The target is a bacterial glycine cleavage system H protein, the small carrier that shuttles reaction intermediates between the enzymes of that system. Its binding site combines a short helix with nearby strands and loops, and the binder is a 114-residue nanobody.

Target sequence: MPSPDDRRYLESHEWHKPEGDLITIGLSQFAVDELADVTYVEFTQAEGAIKAGESFGEIESVKATSDLYCGVDGTIVETNQQVIDNPALVNEDPFGSGWLIRVKPDAADAVEKLMAAEDYDKQAEG

Starting nanobody: QVQLVESGGGLVQVGGSLRLSCVVSGSVPSLTPVGWYRQAPGKRREMVADIGVLDRIKYAGSVKGRFTISRDNAKKTSYLQMNNVKPEDTGVYYCRLWTLFTYWGQGTQVTVSS

Modelled complex:
Amino acid sequence: MPSPDDRRYLESHEWHKPEGDLITIGLSQFAVDELADVTYVEFTQAEGAIKAGESFGEIESVKATSDLYCGVDGTIVETNQQVIDNPALVNEDPFGSGWLIRVKPDAADAVEKLMAAEDYDKQAEG
Amino acid sequence: QVQLVESGGGLVQVGGSLRLSCVVSGSVPSLTPVGWYRQAPGKRREMVADIGVLDRIKYAGSVKGRFTISRDNAKKTSYLQMNNVKPEDTGVYYCRLWTLFTYWGQGTQVTVSS
């Protein structure tokens, strides 16, 4: 199933979707399928500066614990409390209600340097 | 099944050079983040160098300027070039890959002698 093409992707599987003047970030279906049942999500900070390539939190599943990475420079302005309260939401709707953080980017075109969906799908499948 | 195999370790004189290799076998979606760690007897395993998300490279302060990490995606191989080695560089060097799951190699011994 192809990944949505309205957003850009990191090789670590985080999608980055421009929504107004913010960027919403979550995990791809590939990453969620590999992790299996998500049991815990933690964010390192609720708000504050973040640099491209830095971790913004971690996710734990029955199979593994993995870091979550941000692909843009900016300021975290929101974390998804619903995912903290109900981590299974990441499994149920990873591209929608299972979003993780929202970032106000330093540059308006911050996501353009990230992978398009087609390139991400090819790399993720190996 | 993903496996990491380190090679290139051995005995090297103080001030000398050594090149470590880590070959990844099996199917992985990416060769980043990938890195090198080392452990001396009685000490904690410590980060030496890594290539992180968006190709950010980091070095431990003790090796900066002397060691260089690189990778060859076509060969699925990461390298650690160790120059101007010191006695404190002695230890077992481990390759680590953590794209989604964490994988470790079995390690390769580096011994620096005068």

Residues are numbered sequentially along each chain, not by an antibody scheme. At the start, the nanobody's CDR1 loop lies against target Glu11, His13 and Phe30. CDR2 covers target Leu10, Ala52, Gly53, Tyr69 and Gly71, while CDR3 meets the helix around Ala31 and Glu34 and the stretch from Lys63 to Ser66.

Every structure and every effect on binding described here comes from computation, not from experiment. Each round mutates the best design so far and is compared with it.

## Round 1: Leu54

Leu54→Tyr in the binder's CDR2 is predicted to destabilize the complex severely. The leucine packs against target Leu10, Ala52 and Gly71, whereas the tyrosine variant cannot be placed on the target with confidence. A long, rigid ring with a polar tip may fit poorly in this compact, nonpolar spot. Leu54 stays.

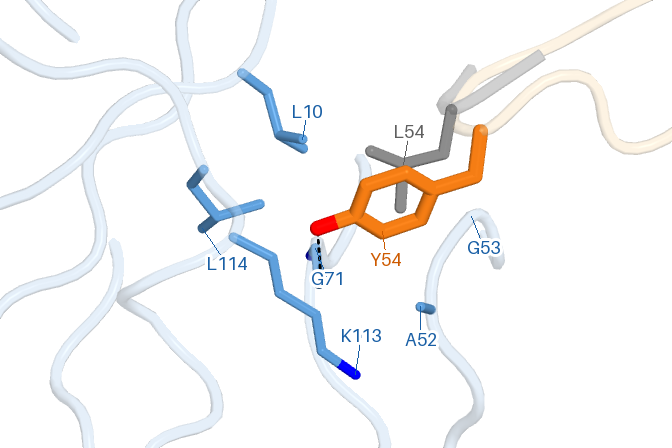
Leu54→Tyr near target Leu10, Ala52 and Gly71, with the old side chain in gray, the new one in orange and target residues in blue. Each close-up shows one of several predicted models, with close polar atoms joined by dashes; the text follows the consensus of the predictions, so the two can differ.

## Round 2: Pro29

With Pro29→Ser in CDR1, predicted binding is improved. Proline only packs against target His13 and Phe30. Serine keeps the Phe30 contact and hydrogen-bonds to His13, and its backbone bonds to target Gln123. Elsewhere, binder framework residue Arg71 gains a salt bridge with target Glu11, and the backbone of binder Thr99 bonds to target Ser66.

Replacing proline frees a backbone NH and loosens the loop, which may let the whole nanobody settle more closely. Ser29 is carried forward.

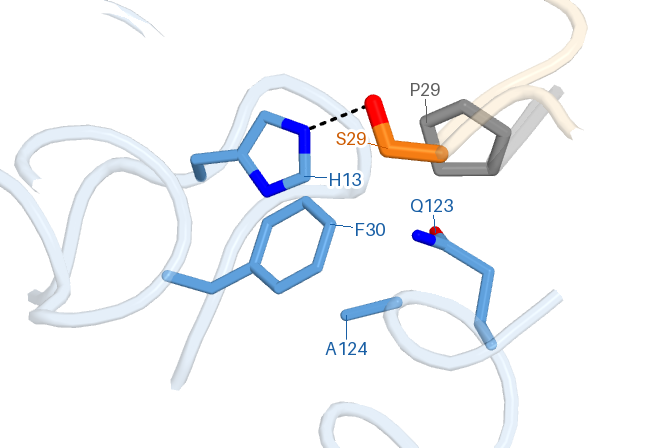
Pro29→Ser beside target His13, Phe30 and Gln123.

## Round 3: Leu31, Thr32 and Val53

Leu31→His and Thr32→Ile in CDR1, together with Val53→Phe in CDR2, are computed to be highly unfavorable. Beforehand, Leu31 grazes target Glu11, Thr32 hydrogen-bonds to it, and Val53 rests on target Leu10, Gly53 and Tyr69. No reliable binding arrangement emerges for the variant. Crowding by the phenylalanine is plausible, but the three effects cannot be separated, and none of the mutations is kept.

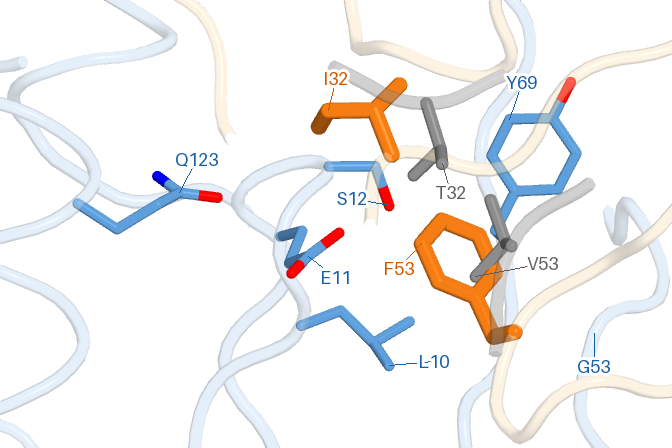
Val53→Phe and Thr32→Ile with target Leu10, Glu11, Gly53 and Tyr69.

## Round 4: Leu100

Leu100→Arg in CDR3 underperforms in silico. In the best design so far, this leucine sits against target His13, Ala31 and Glu34. Arginine instead hydrogen-bonds to target Ser66 and the Ser12 backbone, and packs along Glu34, Leu35 and Ser66. CDR1 picks up hydrogen bonds to target Glu34 and Glu11, but binder Phe101 loses its contact with Glu34.

The added polar bonds apparently do not repay the loss of snug nonpolar packing or the cost of partly burying a charge. The leucine is retained.

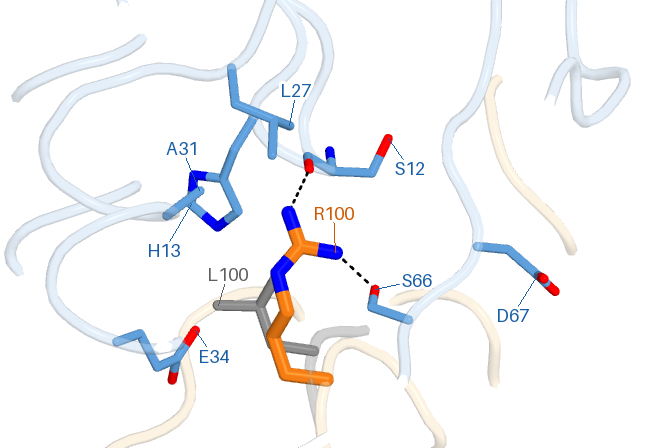
Leu100→Arg among target Ser12, His13, Ala31, Glu34 and Ser66.

## Round 5: Phe101

Phe101→Met in CDR3 is predicted to be tolerated, with no clear gain or loss. The ring lies on target Glu34, Lys63 and Ala64, and methionine keeps the Lys63 and Ala64 contacts while giving up Glu34. This suggests that an aromatic ring is not essential here. With nothing gained, Phe101 remains.

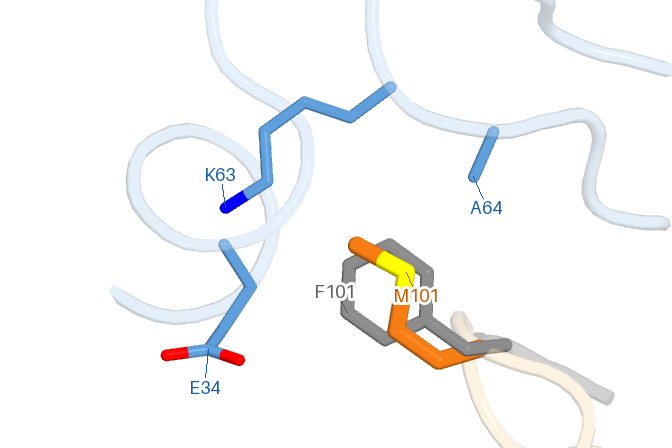
Phe101→Met next to target Glu34, Lys63 and Ala64.

## Round 6: Ser29, Leu31 and Arg56

Ser29→Asn and Leu31→Arg in CDR1, plus Arg56→Tyr in CDR2, reduce predicted binding. Asn29 and Arg31 both hydrogen-bond to target Gln123, but position 29 no longer touches target His13 or Phe30. Tyr56 makes no lasting contact, whereas the arginine bonded to the target's Ala52 backbone and packed on Gly53.

Binder Ser30 and Thr32 also lose their bonds to target Glu11, although new ones form from the Leu54 backbone to Glu11 and from Trp98 to target Tyr69. The binder seems to shift into a poorer fit, with no single mutation identifiable as the cause. The set is dropped.

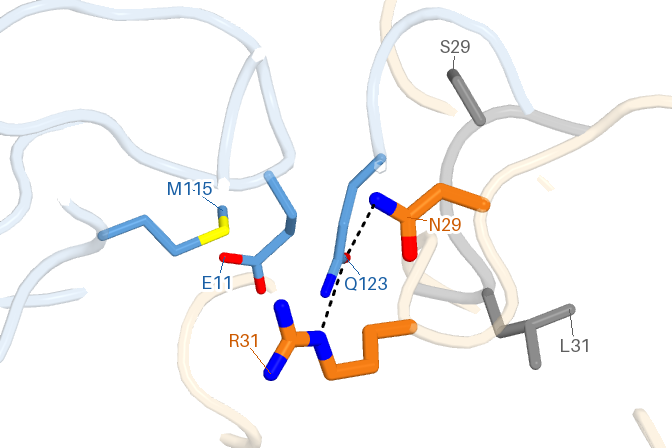
Ser29→Asn and Leu31→Arg near target Glu11, Met115 and Gln123, with the old binder laid onto the new pose.

## Round 7: Leu31 and Thr32

The CDR1 pair Leu31→Phe and Thr32→Val is predicted to be advantageous. Valine resembles threonine in shape but has no hydroxyl, so it packs against target Glu11 instead of hydrogen-bonding to it. Position 31, previously in only glancing contact, now bonds to Glu11 through its backbone, and binder Ser30 gains a bond to the Glu11 backbone.

The phenylalanine ring has no clear partner on the target, so the benefit may come from how the loop sits around Glu11. Neither mutation can be credited alone, and both are carried forward.

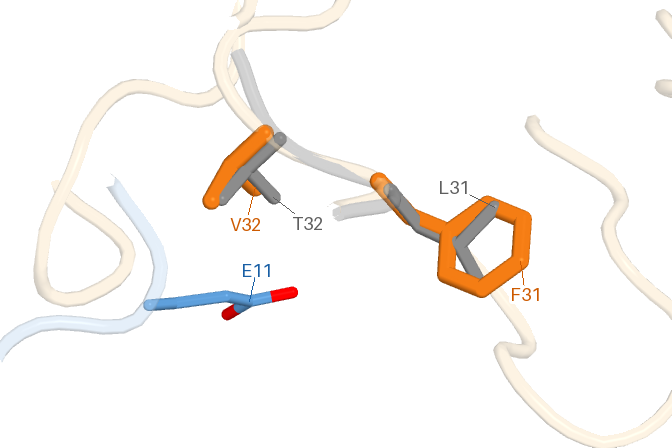
Thr32→Val and Leu31→Phe at target Glu11.

## Round 8: Ser29, Leu54 and Phe101

Combining Ser29→Ala, Leu54→Gly and Phe101→Trp, one in each CDR, is predicted to be very damaging. The variant has no dependable pose, so only the earlier contacts offer clues. Alanine lacks the hydroxyl that bonded to target His13, glycine removes the side chain that covered target Leu10, Ala52 and Gly71, and tryptophan puts a larger ring by target Lys63 and Ala64. Any of these could contribute, and all are discarded.

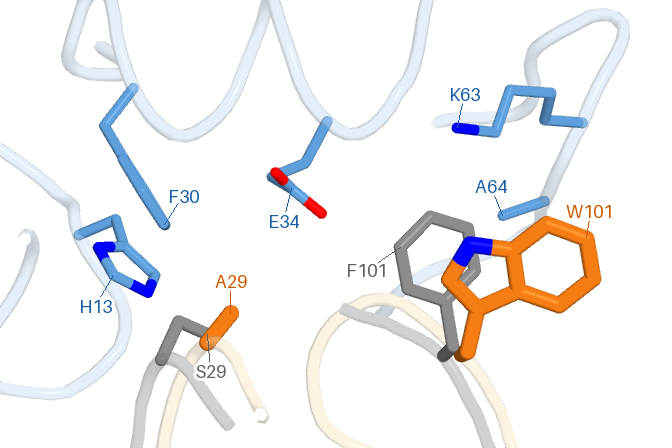
Ser29→Ala and Phe101→Trp with target His13, Phe30, Glu34, Lys63 and Ala64.

## Round 9: Ser29, Phe101 and Thr102

Predicted binding falls sharply with Ser29→Tyr in CDR1 and Phe101→Val and Thr102→Asp in CDR3. Tyr29 spreads over target His13, Phe30, Glu34 and Ala124 and keeps the backbone bond to Gln123, but loses the hydrogen bond to His13. The short Val101 reaches only target Glu34, leaving Lys63 and Ala64. Position 102 has no stable contact in either form.

The tyrosine's broader packing does not rescue the combination, and these modest contact changes do not fully explain so large a drop. Nothing is adopted.

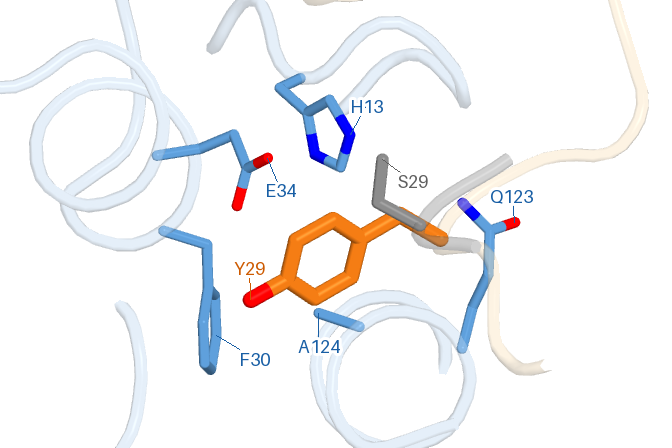
Ser29→Tyr against target His13, Phe30, Glu34, Gln123 and Ala124.

## Round 10: Val28, Ser30 and Thr102

Val28→Pro and Ser30→Gly in CDR1, with Thr102→Asp in CDR3, are predicted to stabilize the complex. None of the new residues holds a steady contact, and Gly30 gives up the serine's hydrogen bonds and packing with target Glu11. Binder Ser29 gains a hydrogen bond to target Glu34, while losing its side-chain bond to His13 and its contacts with Phe30 and Gln123.

The contacts alone do not account for the gain. Proline restricts the backbone and glycine permits unusual turns, so together they may favor a loop shape that suits the site. All three mutations are carried forward, their individual contributions unknown.

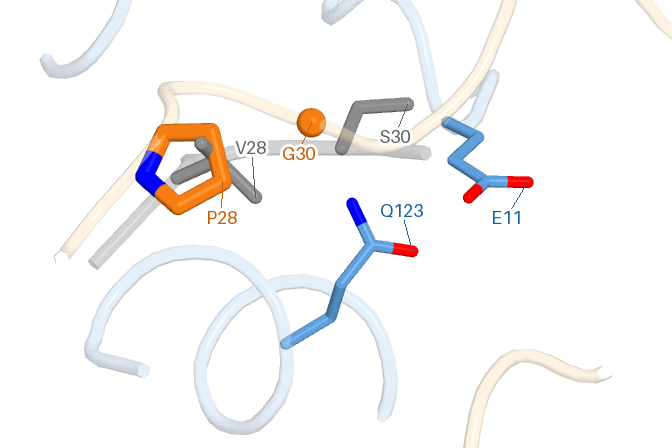
Ser30→Gly and Val28→Pro near target Glu11 and Gln123.

## Round 11: Val32, Pro33 and Phe101

A variant with Val32→Ile and Pro33→Leu in CDR1 and Phe101→Leu in CDR3 underperforms badly in silico. Ile32 still packs on target Glu11 and Leu33 on target Tyr69, but Leu101 only brushes the Glu34, Lys63 and Ala64 surface that phenylalanine covered.

Polar links also disappear, from binder Ser29 to target Glu34, binder Arg71 to target Glu11, and binder Thr99 to target Ser66. Extra bulk in CDR1, or the loss of proline's rigidity, may push the binder out of register. The mutations are not kept.

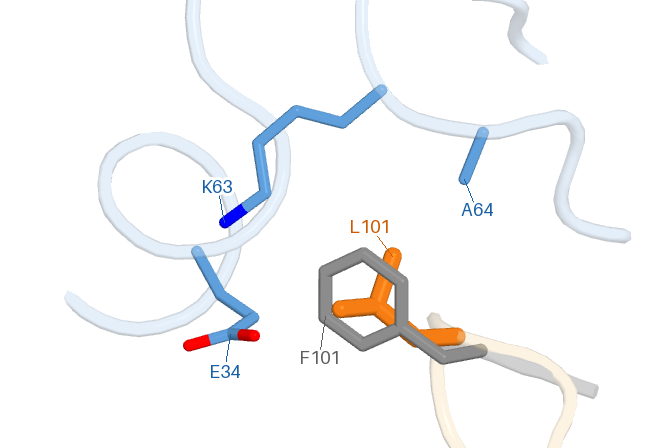
Phe101→Leu beside target Glu34, Lys63 and Ala64.

## Round 12: Ser29, Val53 and Leu100

Ser29→Gln, Val53→Tyr and Leu100→Phe, spread across the three CDRs, are computed to be strongly unfavorable. Before the change, Ser29 bonds to target Glu34 and, through its backbone, to His13. Val53 packs on target Leu10, Gly53 and Tyr69, and Leu100 on target His13, Ala31 and Glu34. Afterward, the binder's placement is too uncertain to read contacts from. Every replacement is larger, so crowding is a reasonable guess, though its location is unknown. The best design so far stands.

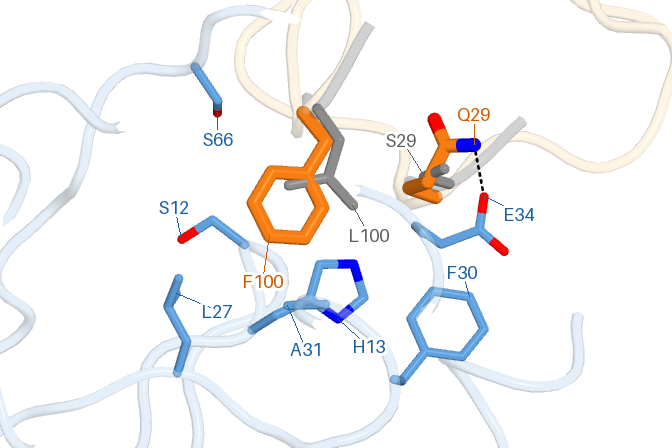
Leu100→Phe and Ser29→Gln around target His13, Phe30, Ala31 and Glu34.

## Round 13: Pro33

Pro33→Trp in CDR1 greatly reduces predicted binding. The proline packs against target Tyr69, while the tryptophan variant finds no convincing pose. A small, rigid residue probably both fits against the tyrosine and shapes the end of the loop, and a bulky indole could disturb either role. Pro33 is retained.

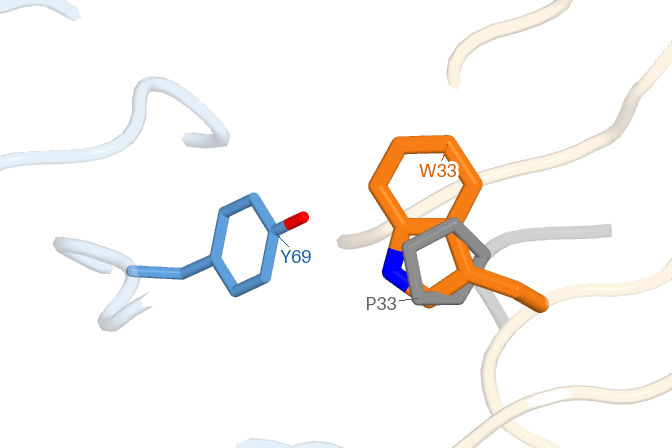
Pro33→Trp at target Tyr69.

## Round 14: Phe101

After Phe101→Gln in CDR3, predicted binding is essentially unchanged. Glutamine makes only faint contact with target Glu34, Lys63 and Ala64, where the ring packed, and the backbone bond from binder Thr99 to target Ser66 is lost. Together with the methionine result, this suggests that the ring's packing adds little and that a long, flexible side chain can stand in. The design keeps Phe101.

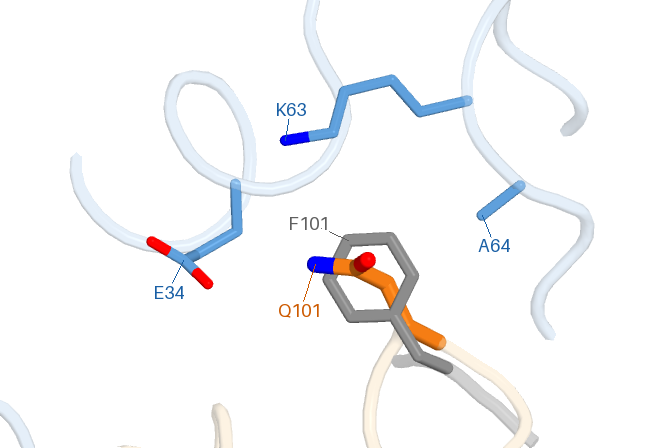
Phe101→Gln alongside target Glu34, Lys63 and Ala64.

## Round 15: Ser29

Ser29→Arg in CDR1 is computed to be about neutral. Arginine preserves the backbone bond to target His13, replaces serine's hydrogen bond to Glu34 with a salt bridge, and packs on target Phe30 and Glu34. The cost of ordering and desolvating a long, charged side chain may cancel these additions. The backbone bond, which both residues offer and proline cannot donate, may matter more than side-chain size. Ser29 stays.

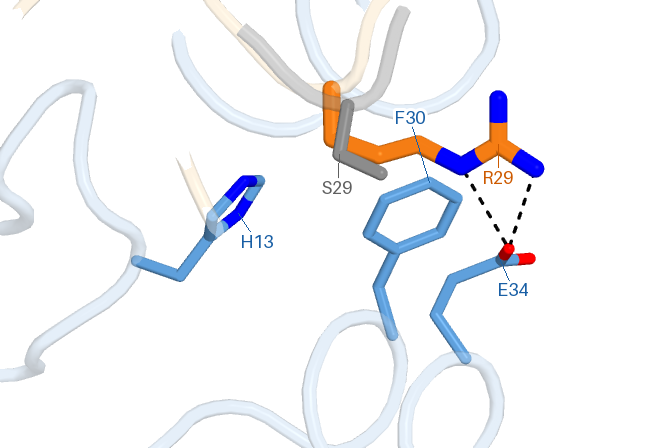
Ser29→Arg with target His13, Phe30 and Glu34.

## Round 16: Val32, Leu100 and Phe101

Val32→Asp in CDR1, joined by Leu100→Tyr and Phe101→Val in CDR3, is predicted to destabilize the complex markedly. No trustworthy pose results. Aspartate would place a negative charge where valine packed on target Glu11. Tyrosine would add bulk by target His13 and Ala31, and valine would shorten the side chain that reached target Lys63 and Ala64. Repulsion and poor fit are both possible, and the set is rejected.

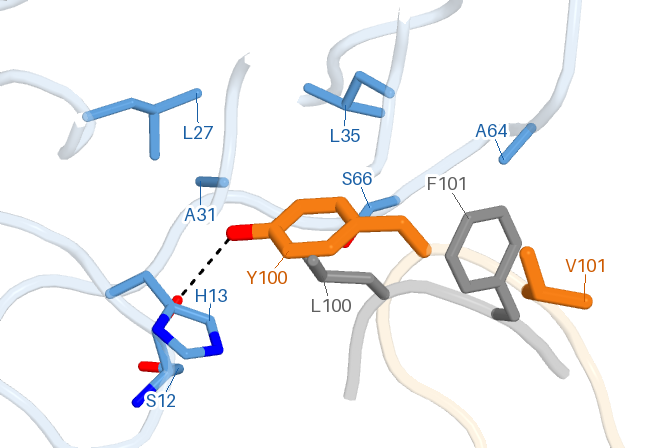
Leu100→Tyr and Phe101→Val near target His13, Ala31, Leu35, Ala64 and Ser66.

## Round 17: Leu100

On its own, Leu100→Asn in CDR3 is predicted to be severely damaging. Leucine's packing on target His13, Ala31 and Glu34 gives way to a complex that cannot be modelled with confidence. Asparagine is similar in size and branching but polar, so, taken with the arginine result, this points to a need for nonpolar surface here. Leu100 remains.

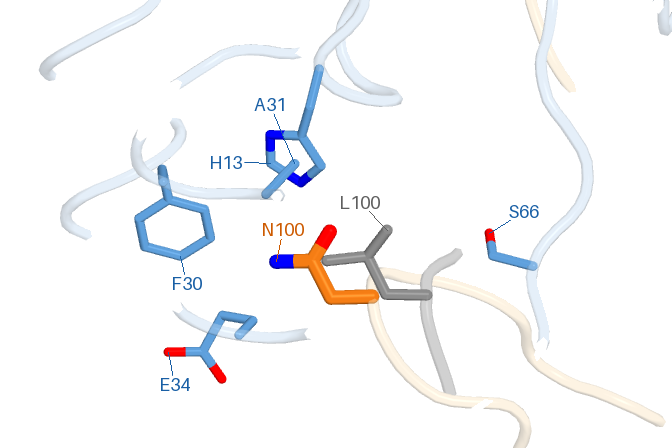
Leu100→Asn among target His13, Phe30, Ala31, Glu34 and Ser66.

## Round 18: Val53

Val53→Ile in CDR2 leaves predicted binding about where it was. Isoleucine keeps valine's packing on target Leu10, Gly53 and Tyr69 and also reaches Ser12. There seems to be room for an extra carbon, but no clear reward for it. Val53 is kept.

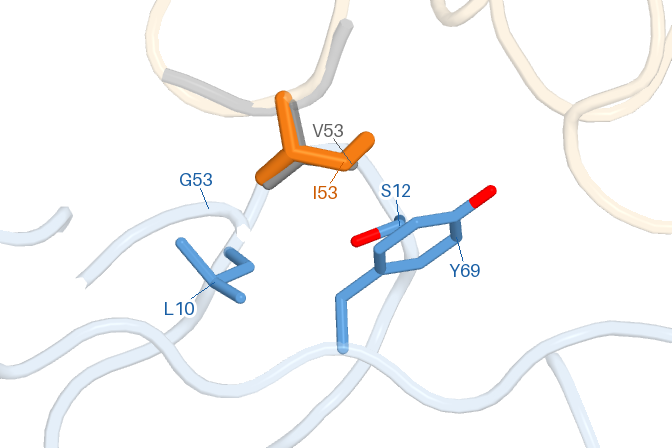
Val53→Ile against target Leu10, Ser12, Gly53 and Tyr69.

## The resulting design

The best design overall is the one from round 10. It differs from the start by Val28→Pro, Pro29→Ser, Ser30→Gly, Leu31→Phe, Thr32→Val and Thr102→Asp. It far outperforms the starting nanobody in silico, and its interface is modelled with confidence.

Final nanobody: QVQLVESGGGLVQVGGSLRLSCVVSGSPSGFVPVGWYRQAPGKRREMVADIGVLDRIKYAGSVKGRFTISRDNAKKTSYLQMNNVKPEDTGVYYCRLWTLFDYWGQGTQVTVSS

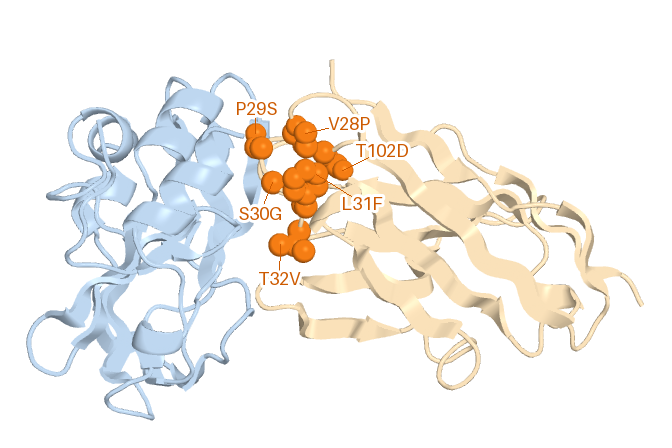
The whole final complex, with the target in pale blue, the binder in pale orange and the side chains that differ from the start as orange spheres.

## What this target wants

The predictions favor compact, nonpolar side chains at three binder positions: Leu100 against target His13, Ala31 and Glu34; Leu54 against target Leu10, Ala52 and Gly71; and Pro33 against target Tyr69. Single mutations argue against asparagine or arginine at 100, tyrosine at 54 and tryptophan at 33. Position 53 accepts valine or isoleucine, while aromatics there appear only in unfavorable combinations.

Around this packing, the favored design has polar links from binder Ser29 to target His13 and Glu34, Arg71 to target Glu11, Arg56 to the target's Ala52 backbone, and the Thr99 backbone to target Ser66. At 29, serine is preferred to proline, and arginine does about as well as serine. Position 101 is fairly permissive, taking phenylalanine, methionine or glutamine.

The predicted gains all involve CDR1 and probably reflect loop shape, with Pro28, Gly30, Phe31 and Val32 supported only in combination. Overall, the predictions favor preserving the aliphatic packing and adjusting that loop, while avoiding big rings in tight spots, an acidic residue facing target Glu11, and extra hydrogen bonds bought at the expense of nonpolar fit.